User: What surface does this antibody Fv cover on its target, a plasmid mobilization protein from Salinibacter ruber?

Target: MAKKDQQLTVRVSEEEKREIERRAGAAGRSVSRYLAEAGLSDDGQMEEEKRAELMEELGDILEELQAIGTNVNQIAYRLNARKPVPPEAVERAAEAVEQASDVVIEAIEEVA

Starting design: VH: QVQLQQSDAELVKPGASVKISCKASGYTFTSYKMHWAKQKPEQGLEWIGYINPRNGVTKYNEKFKGKATLTADKSSSTAYMQLNSLTSEDSAVYFCKRGLYKHWGQGTTLTVSS VL: DIQMTQSPASLSVSVGETVTITCRASENVRIYLAWYQQKQGKSPQLLVYALKLLADGVPSRFSGSGSGTQYSLKINSLQSEDFGSYYCQHSYLTPFTFGGGTRLEIK

Backbone model:
């Protein structure tokens, strides 16, 4: 067995500390052993990786919505200034809204 | 349960037209676009187009304009694809798909033969 | 039209190996990328949507990634049930083209 000579330190709330202590006690483990086992489990690592991927993708979706907003604002600016707007720009903006909406709708259904 | 039930296989002669149906159930039909794809035996998939059942708006792959016509009937929750002026190049399996990702019909095999 | 170039066209590998299938797009398709698995005679089944998100019920040995115009599907520790064909598809700008497909065969 590898020598246990390394240390990890975490800050938790008082409520979190009590719940971790309760779970470790129920499992017949020290808090240190319980946290090490939970952190090393495939289920624990897998869930955190899935969550991180989802959060990154939500950030990417937000970037798409912000880019759409910028394009729409540029169209509005040109119209307010009585400047021509290419029909293709209007069509592209409308299509982008629909595509981003479709992604969000499908993502919601997948996690539901 | 989302289900997309397509019409049965068709055997037709060159020059004819065919109308493939895709009956949707288990969700609100007008909330998702219905897409269509073509797959020739042992070949890849080609996107044909979509219809938005809410308003009837369609988009087509330019390759299929004039070949395919997409319609939808809200009252029966059924999408249709009509293929015109059939040739042997139209022999394929055709799929409907709800929205962008998950739900596909079972496919309809079209055979165009003299 | 945005072209999707998928490689390899076919691949023969052993159970337990790690496989990477690649799609190259002619322009950046951002998050609008999906991966499908298709068994002989069946409809395609979703594996990955919105670039990186794993569809419900898909084993964690599958993962999607992308950088610039190159997108990948990775299968860790290949299982015998993973044989079949794989396709990418973008949904950025119409037409929503598919990659040419990859036939994955188990040695």
């Amino acid at each position: 067995m590898a020598k246990k000579d390394q240390q990890l330190t975490v800050r938790v709330s008082e409520e979190e500390k009590r719940e971790i202590e309760r779970r470790a006690g129920a499992a017949g483990r020290s808090v240190s052993r319980y946290l090490a086992e939970a952190g090393l489990s495939d289920d624990g690592q897998m869930e955190e990786e899935k969550r991180a991927e989802l959060m990154e993708e939500l950030g990417d979706i937000l970037e798409e919505l912000q880019a759409i907003g910028t394009n729409v604002n540029q169209i509005a600016y040109r119209l307010n200034a009585r400047k021509p707007v290419p029909p293709e720009a209007v069509e592209r903006a409308a299509e982008a809204v629909e595509q981003a909406s479709d992604v969000v709708i499908e993502a919601i259904e997948e996690v539901a | 349960q989302v289900q997309l039930q397509q019409s049965d296989a068709e055997l037709v002669k060159p020059g004819a037209s065919v109308k493939i149906s895709c009956k949707a159930s288990g969700y609100t039909f007008t909330s998702y676009k219905m897409h269509w794809a073509k797959q020739k035996p042992e070949q890849g998939l080609e996107w044909i187009g979509y219809i938005n059942p809410r308003n009837g708006v369609t988009k087509y792959n330019e390759k299929f304009k004039g070949k395919a016509t997409l319609t939808a009937d809200k009252s029966s929750s059924t999408a249709y694809m009509q293929l015109n002026s059939l040739t042997s190049e139209d022999s394929a399996v055709y799929f409907c798909k709800r929205g962008l990702y998950k739900h596909w019909g079972q496919g309809t095999t079209l055979t165009v033969s003299s | 039209d945005i072209q999707m170039t998928q490689s390899p066209a076919s691949l023969s590998v052993s159970v337990g190996e790690t496989v990477t299938i690649t799609c190259r797009a002619s322009e950046n398709v951002r998050i609008y990328l999906a991966w499908y698995q298709q068994k002989q005679g069946k409809s395609p089944q979703l594996l990955v949507y919105a670039l990186k998100l794993l569809a419900d019920g898909v084993p964690s040995r599958f993962s999607g990634s992308g950088s610039g115009t190159q997108y990948s599907l990775k299968i860790n520790s290949l299982q015998s049930e993973d044989f079949g064909s794989y396709y990418c598809q973008h949904s950025y700008l119409t037409p929503f083209t598919f990659g040419g497909g990859t036939r994955l065969e188990i040695k």

Advisor: It covers a helical, strongly acidic face with hydrophobic side chains between the charges. All structures and binding effects here are predicted, not measured. H: and L: mark the binder's heavy and light chains, target residues have no prefix, and numbering is sequential along each chain.

User: The first step changes R to S at position L:30, I to H at L:31, Y to H at L:32 and Y to Q at L:92. What happens?

Advisor: The set is predicted to be tolerated, without gain, so the starting design remains the template, the best design so far. A hydrogen bond replaces the L:30 salt bridge to E64, and L:H31 hydrogen-bonds to E57 and D60. L:H32 keeps the bond to E64 but loses V103. Gains and losses may cancel.

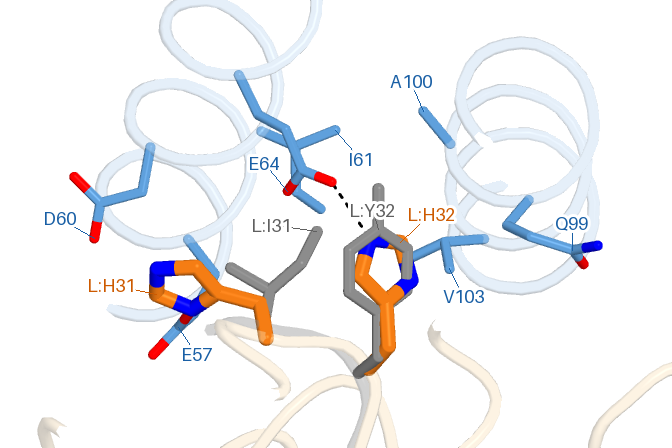
Y to H at L:32 and I to H at L:31, old side chains gray and new orange, with target residues including E57, D60 and E64 blue. The close-ups each come from a single predicted structure, whose polar contacts are dashed; the text follows the consensus of the predictions, so the two can differ.

User: What about Y to S at position L:32, A to I at L:50, S to T at L:91 and L to F at L:93?

Advisor: Computed binding is about level, and the template stays. Serine gives up the ring's contacts with E64 and V103, while L:I50 reaches V103 and L:F93 lies against R92, E95 and A96, possibly compensating.

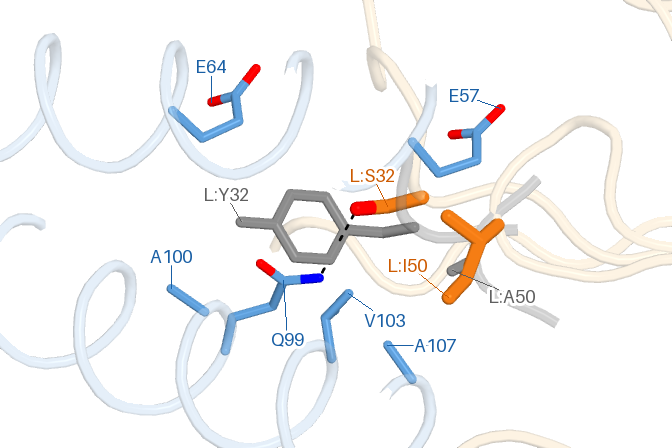
Y to S at L:32 and A to I at L:50, with target E57, E64 and V103.

User: And Y to L at position L:92 alone?

Advisor: It is predicted to be neutral and is not kept. Either side chain only grazes Q99.

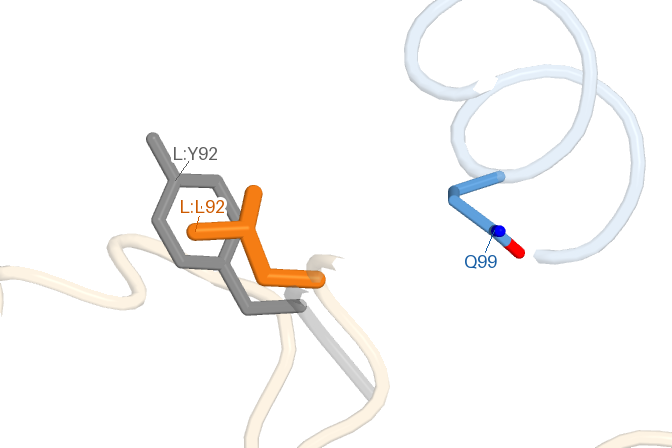
Y to L at L:92, beside target Q99.

User: How does Y to F at position H:101, in CDR-H3, fare?

Advisor: It is predicted to bind better and becomes the template. The ring still meets E106, and the residue adds packing against V103 and a backbone hydrogen bond to E106. Without its hydroxyl, the ring probably sits more easily beside valine.

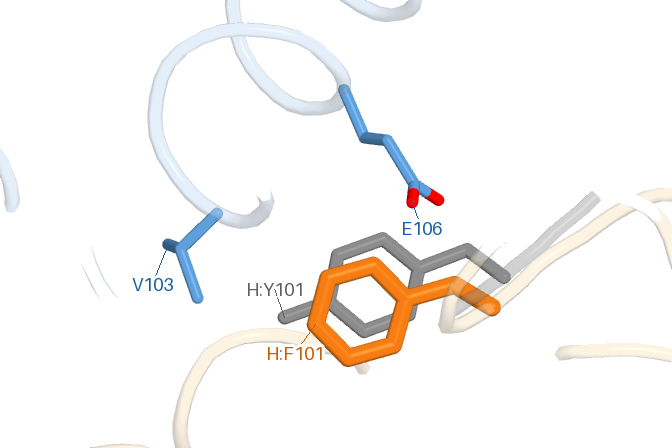
Y to F at H:101, with target V103 and E106.

User: What does Y to N at position L:32, in CDR-L1, do?

Advisor: Computed binding goes down, so tyrosine stays. It hydrogen-bonds to E64 and covers Q99, A100 and V103, whereas the shorter asparagine only brushes V103.

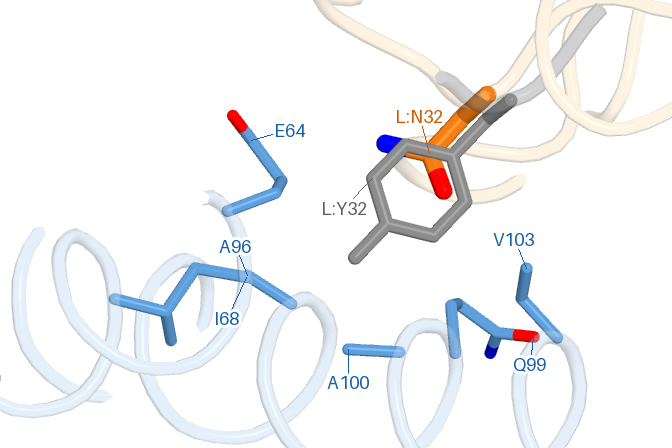
Y to N at L:32, with target E64, Q99, A100 and V103.

User: And K to R at position L:52, in CDR-L2?

Advisor: This is predicted to strengthen binding and is carried forward. Lysine hardly reaches E56, E57 and D60, while arginine forms a salt bridge with D60. Its longer reach and broader charged group likely suit this acidic cluster.

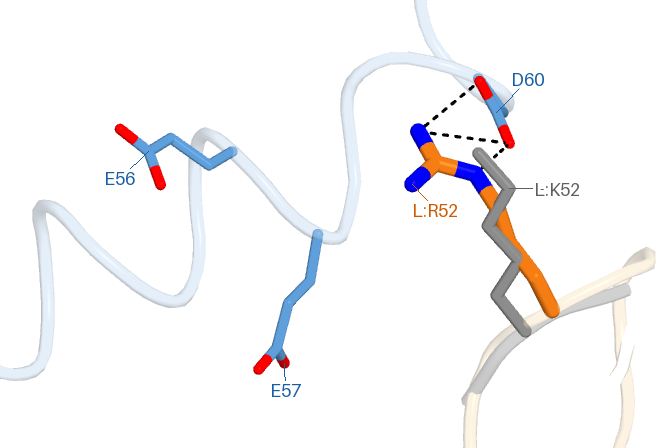
K to R at L:52, with target E56, E57 and D60.

User: What about A to G at position L:50, in the same loop?

Advisor: It is predicted to be very damaging and is dropped. Neither residue makes much contact, but the heavy chain loses the H:K33 salt bridge to D102 and the backbone bonds from H:L100 and H:F101 to E106. Glycine may loosen the loop and shift how the Fv sits.

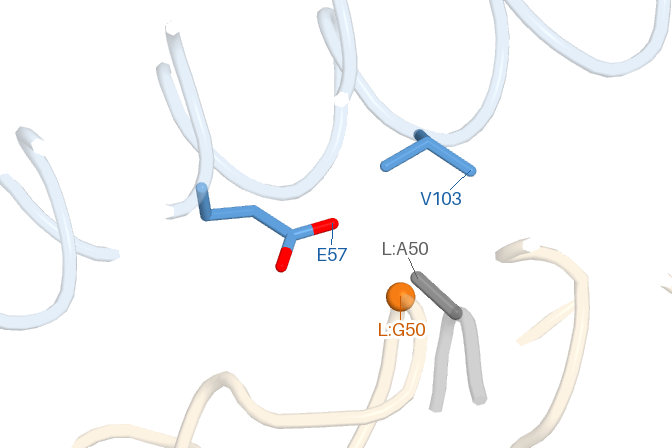
A to G at L:50, with target E57 and V103.

User: Suppose a step combines R to L at position L:30, Y to G at L:32, Y to F at L:49 and L to T at L:53?

Advisor: The design is predicted to bind far worse, and the template stands. The old residues engage E64, V103, A107, E110 and E57. The variant cannot be placed reliably on the target, so its contacts are unknown, and no single change can be blamed.

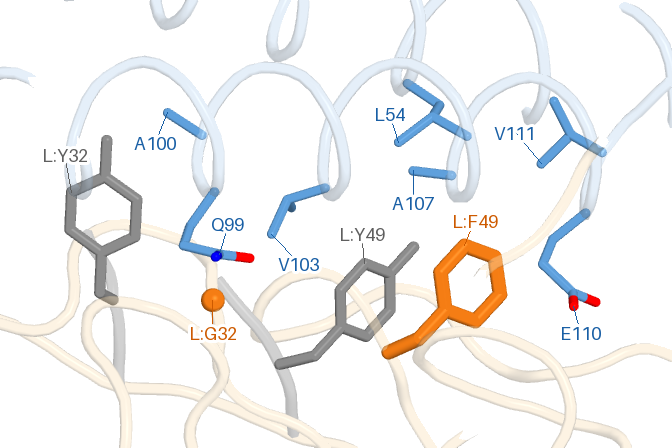
Y to G at L:32 and Y to F at L:49, with target V103, A107 and E110.

User: And Y to K at position L:92, in CDR-L3?

Advisor: That is predicted to weaken binding and is not adopted. The backbone hydrogen bond that L:Y92 makes to Q99 in this template disappears, along with L:L93 packing and the L:E27 salt bridge to R92.

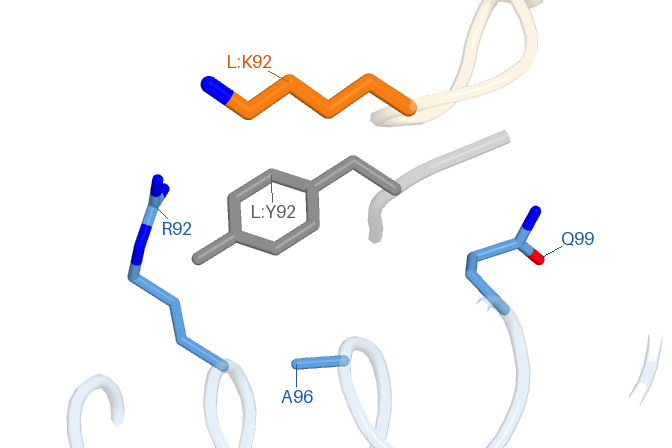
Y to K at L:92, with target R92, A96 and Q99.

User: What follows from F to Y at position L:96?

Advisor: Computed binding goes down sharply, so phenylalanine stays. Packing against Q99 gives way to a hydrogen bond, while the L:E27 bridge to R92 and the L:T94 backbone bond to E95 are lost. Accommodating the hydroxyl may displace CDR-L3.

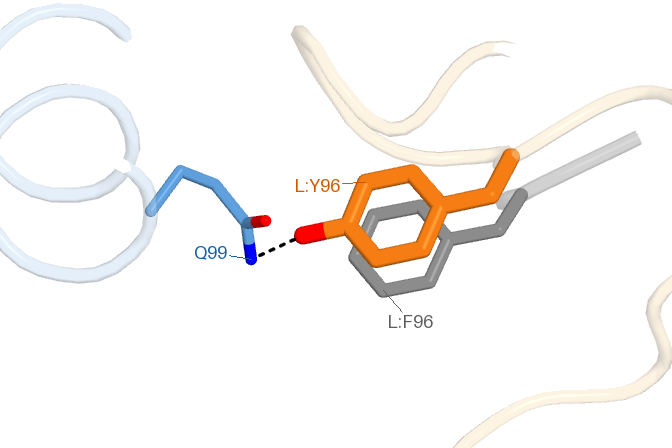
F to Y at L:96, beside target Q99.

User: How about Y to S at position L:92?

Advisor: It is predicted to bind worse and is set aside. The backbone bond to Q99 goes, as does the L:Y32 bond to E64. Given leucine's earlier neutral result, nonpolar bulk here may help support the neighbouring loops.

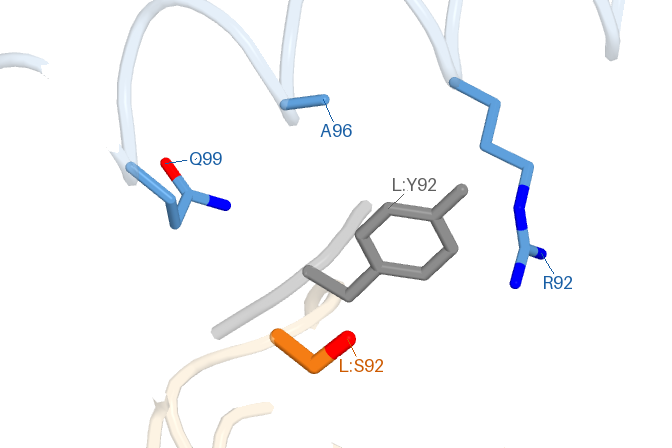
Y to S at L:92, with target R92, A96 and Q99.

User: And Y to Q at position L:32?

Advisor: It is predicted to be severely damaging, leaving the template unchanged. No trustworthy bound arrangement emerges. Glutamine can hydrogen-bond, but presumably cannot replace the ring's broad contact with Q99, A100 and V103.

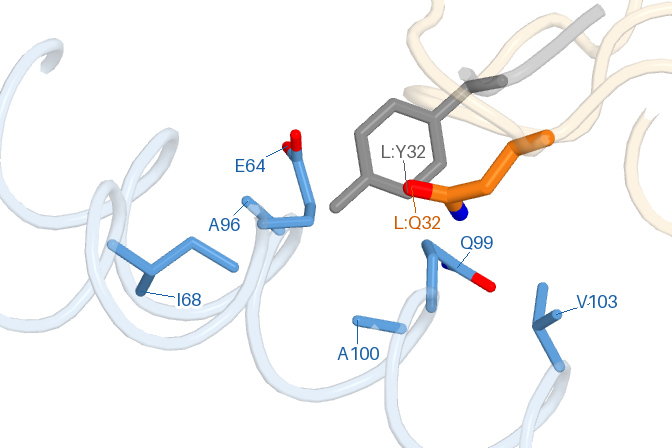
Y to Q at L:32, with target E64, Q99, A100 and V103.

User: What about Y to L at position L:49, A to G at L:50, S to A at L:91 and Y to K at L:92 together?

Advisor: The combination is predicted to be advantageous and becomes the template. Framework residue L:49 shifts its packing from A107 and E110 to E106 and A107. L:A91 gains a backbone bond to Q99 as L:92 loses one, and L:R30 moves its salt bridge from E64 to E63. The glycine and lysine each lower computed binding alone, so context appears to matter, and no one change earns the credit.

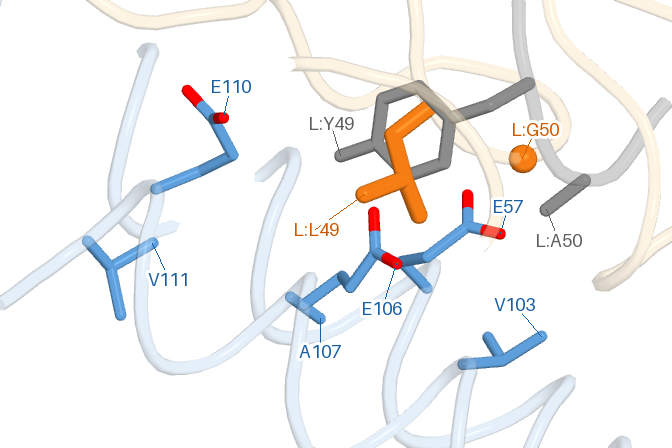
Y to L at L:49 and A to G at L:50, with target E57, E106, A107 and E110.

User: From there, what does G to R at position L:50 do?

Advisor: Computed binding drops, and glycine stays. Arginine gains salt bridges to E57 and E110, but H:F101 loses its backbone bond to E106 and other heavy-chain contacts rearrange. Its bulk may cost more than its charge returns.

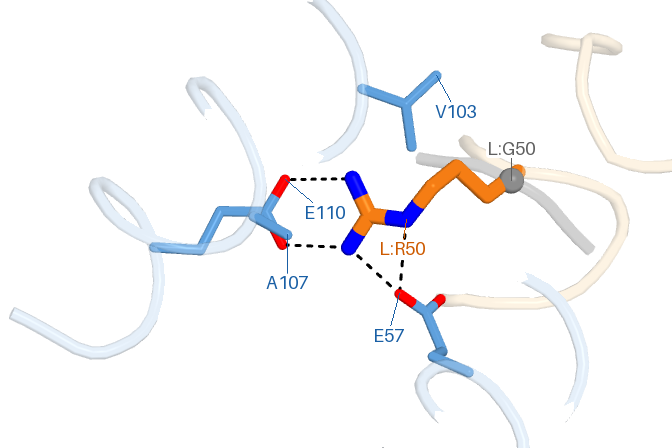
G to R at L:50, with target E57 and E110.

User: And L to K at position L:53?

Advisor: It is predicted to weaken binding, so leucine is retained. Leucine rests on L54, A107 and V111, whereas lysine lies against E53 instead. That hydrophobic patch likely prefers a nonpolar partner.

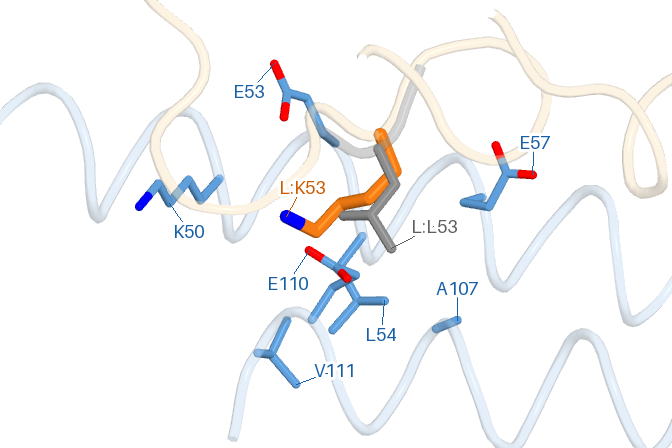
L to K at L:53, with target E53, L54, A107 and V111.

User: How does L to Y at position L:93 fare?

Advisor: Computed binding goes up, and the change joins the template. Leucine contacts R92 and E95; tyrosine keeps only R92, and the L:A91 backbone bond to Q99 is lost. Aromatic rings can pair well with arginine, but these contacts do not clearly explain the gain.

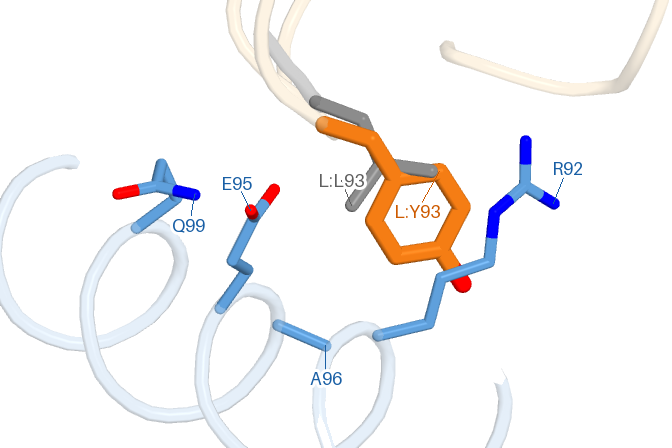
L to Y at L:93, with target R92 and E95.

User: Which design is best overall?

Advisor: The current template, which is predicted to bind far better than the start. It carries H:F101, L:L49, L:G50, L:R52, L:A91, L:K92 and L:Y93.

Final design: VH: QVQLQQSDAELVKPGASVKISCKASGYTFTSYKMHWAKQKPEQGLEWIGYINPRNGVTKYNEKFKGKATLTADKSSSTAYMQLNSLTSEDSAVYFCKRGLFKHWGQGTTLTVSS VL: DIQMTQSPASLSVSVGETVTITCRASENVRIYLAWYQQKQGKSPQLLVLGLRLLADGVPSRFSGSGSGTQYSLKINSLQSEDFGSYYCQHAKYTPFTFGGGTRLEIK

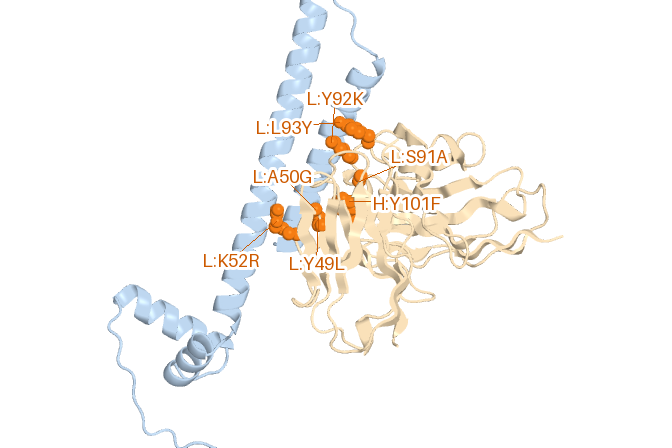
The final complex, target pale blue and binder pale orange, with side chains that differ from the start as orange spheres.

User: What does this target want from a binder?

Advisor: The predictions favor positive side chains that reach its acids: H:K33 at E98 and D102, H:R98 at E109, H:K102 at E110, L:R30 at D60 and E63, and L:R52 at the cluster from E53 to D60. Between the charges they favor nonpolar packing, with H:L100, H:F101 and L:Y32 around V103, L:L53 on L54, A107 and V111, and the rings of L:F96 at Q99 and L:Y93 at R92.

They disfavor adding positive charge indiscriminately, as at L:50 or L:53, and adding a hydroxyl at L:96. They also favor keeping L:Y32, whose replacements are tolerated only alongside other changes. L:G50 and L:K92 are favored within their combination with L:L49 and L:A91, but not singly.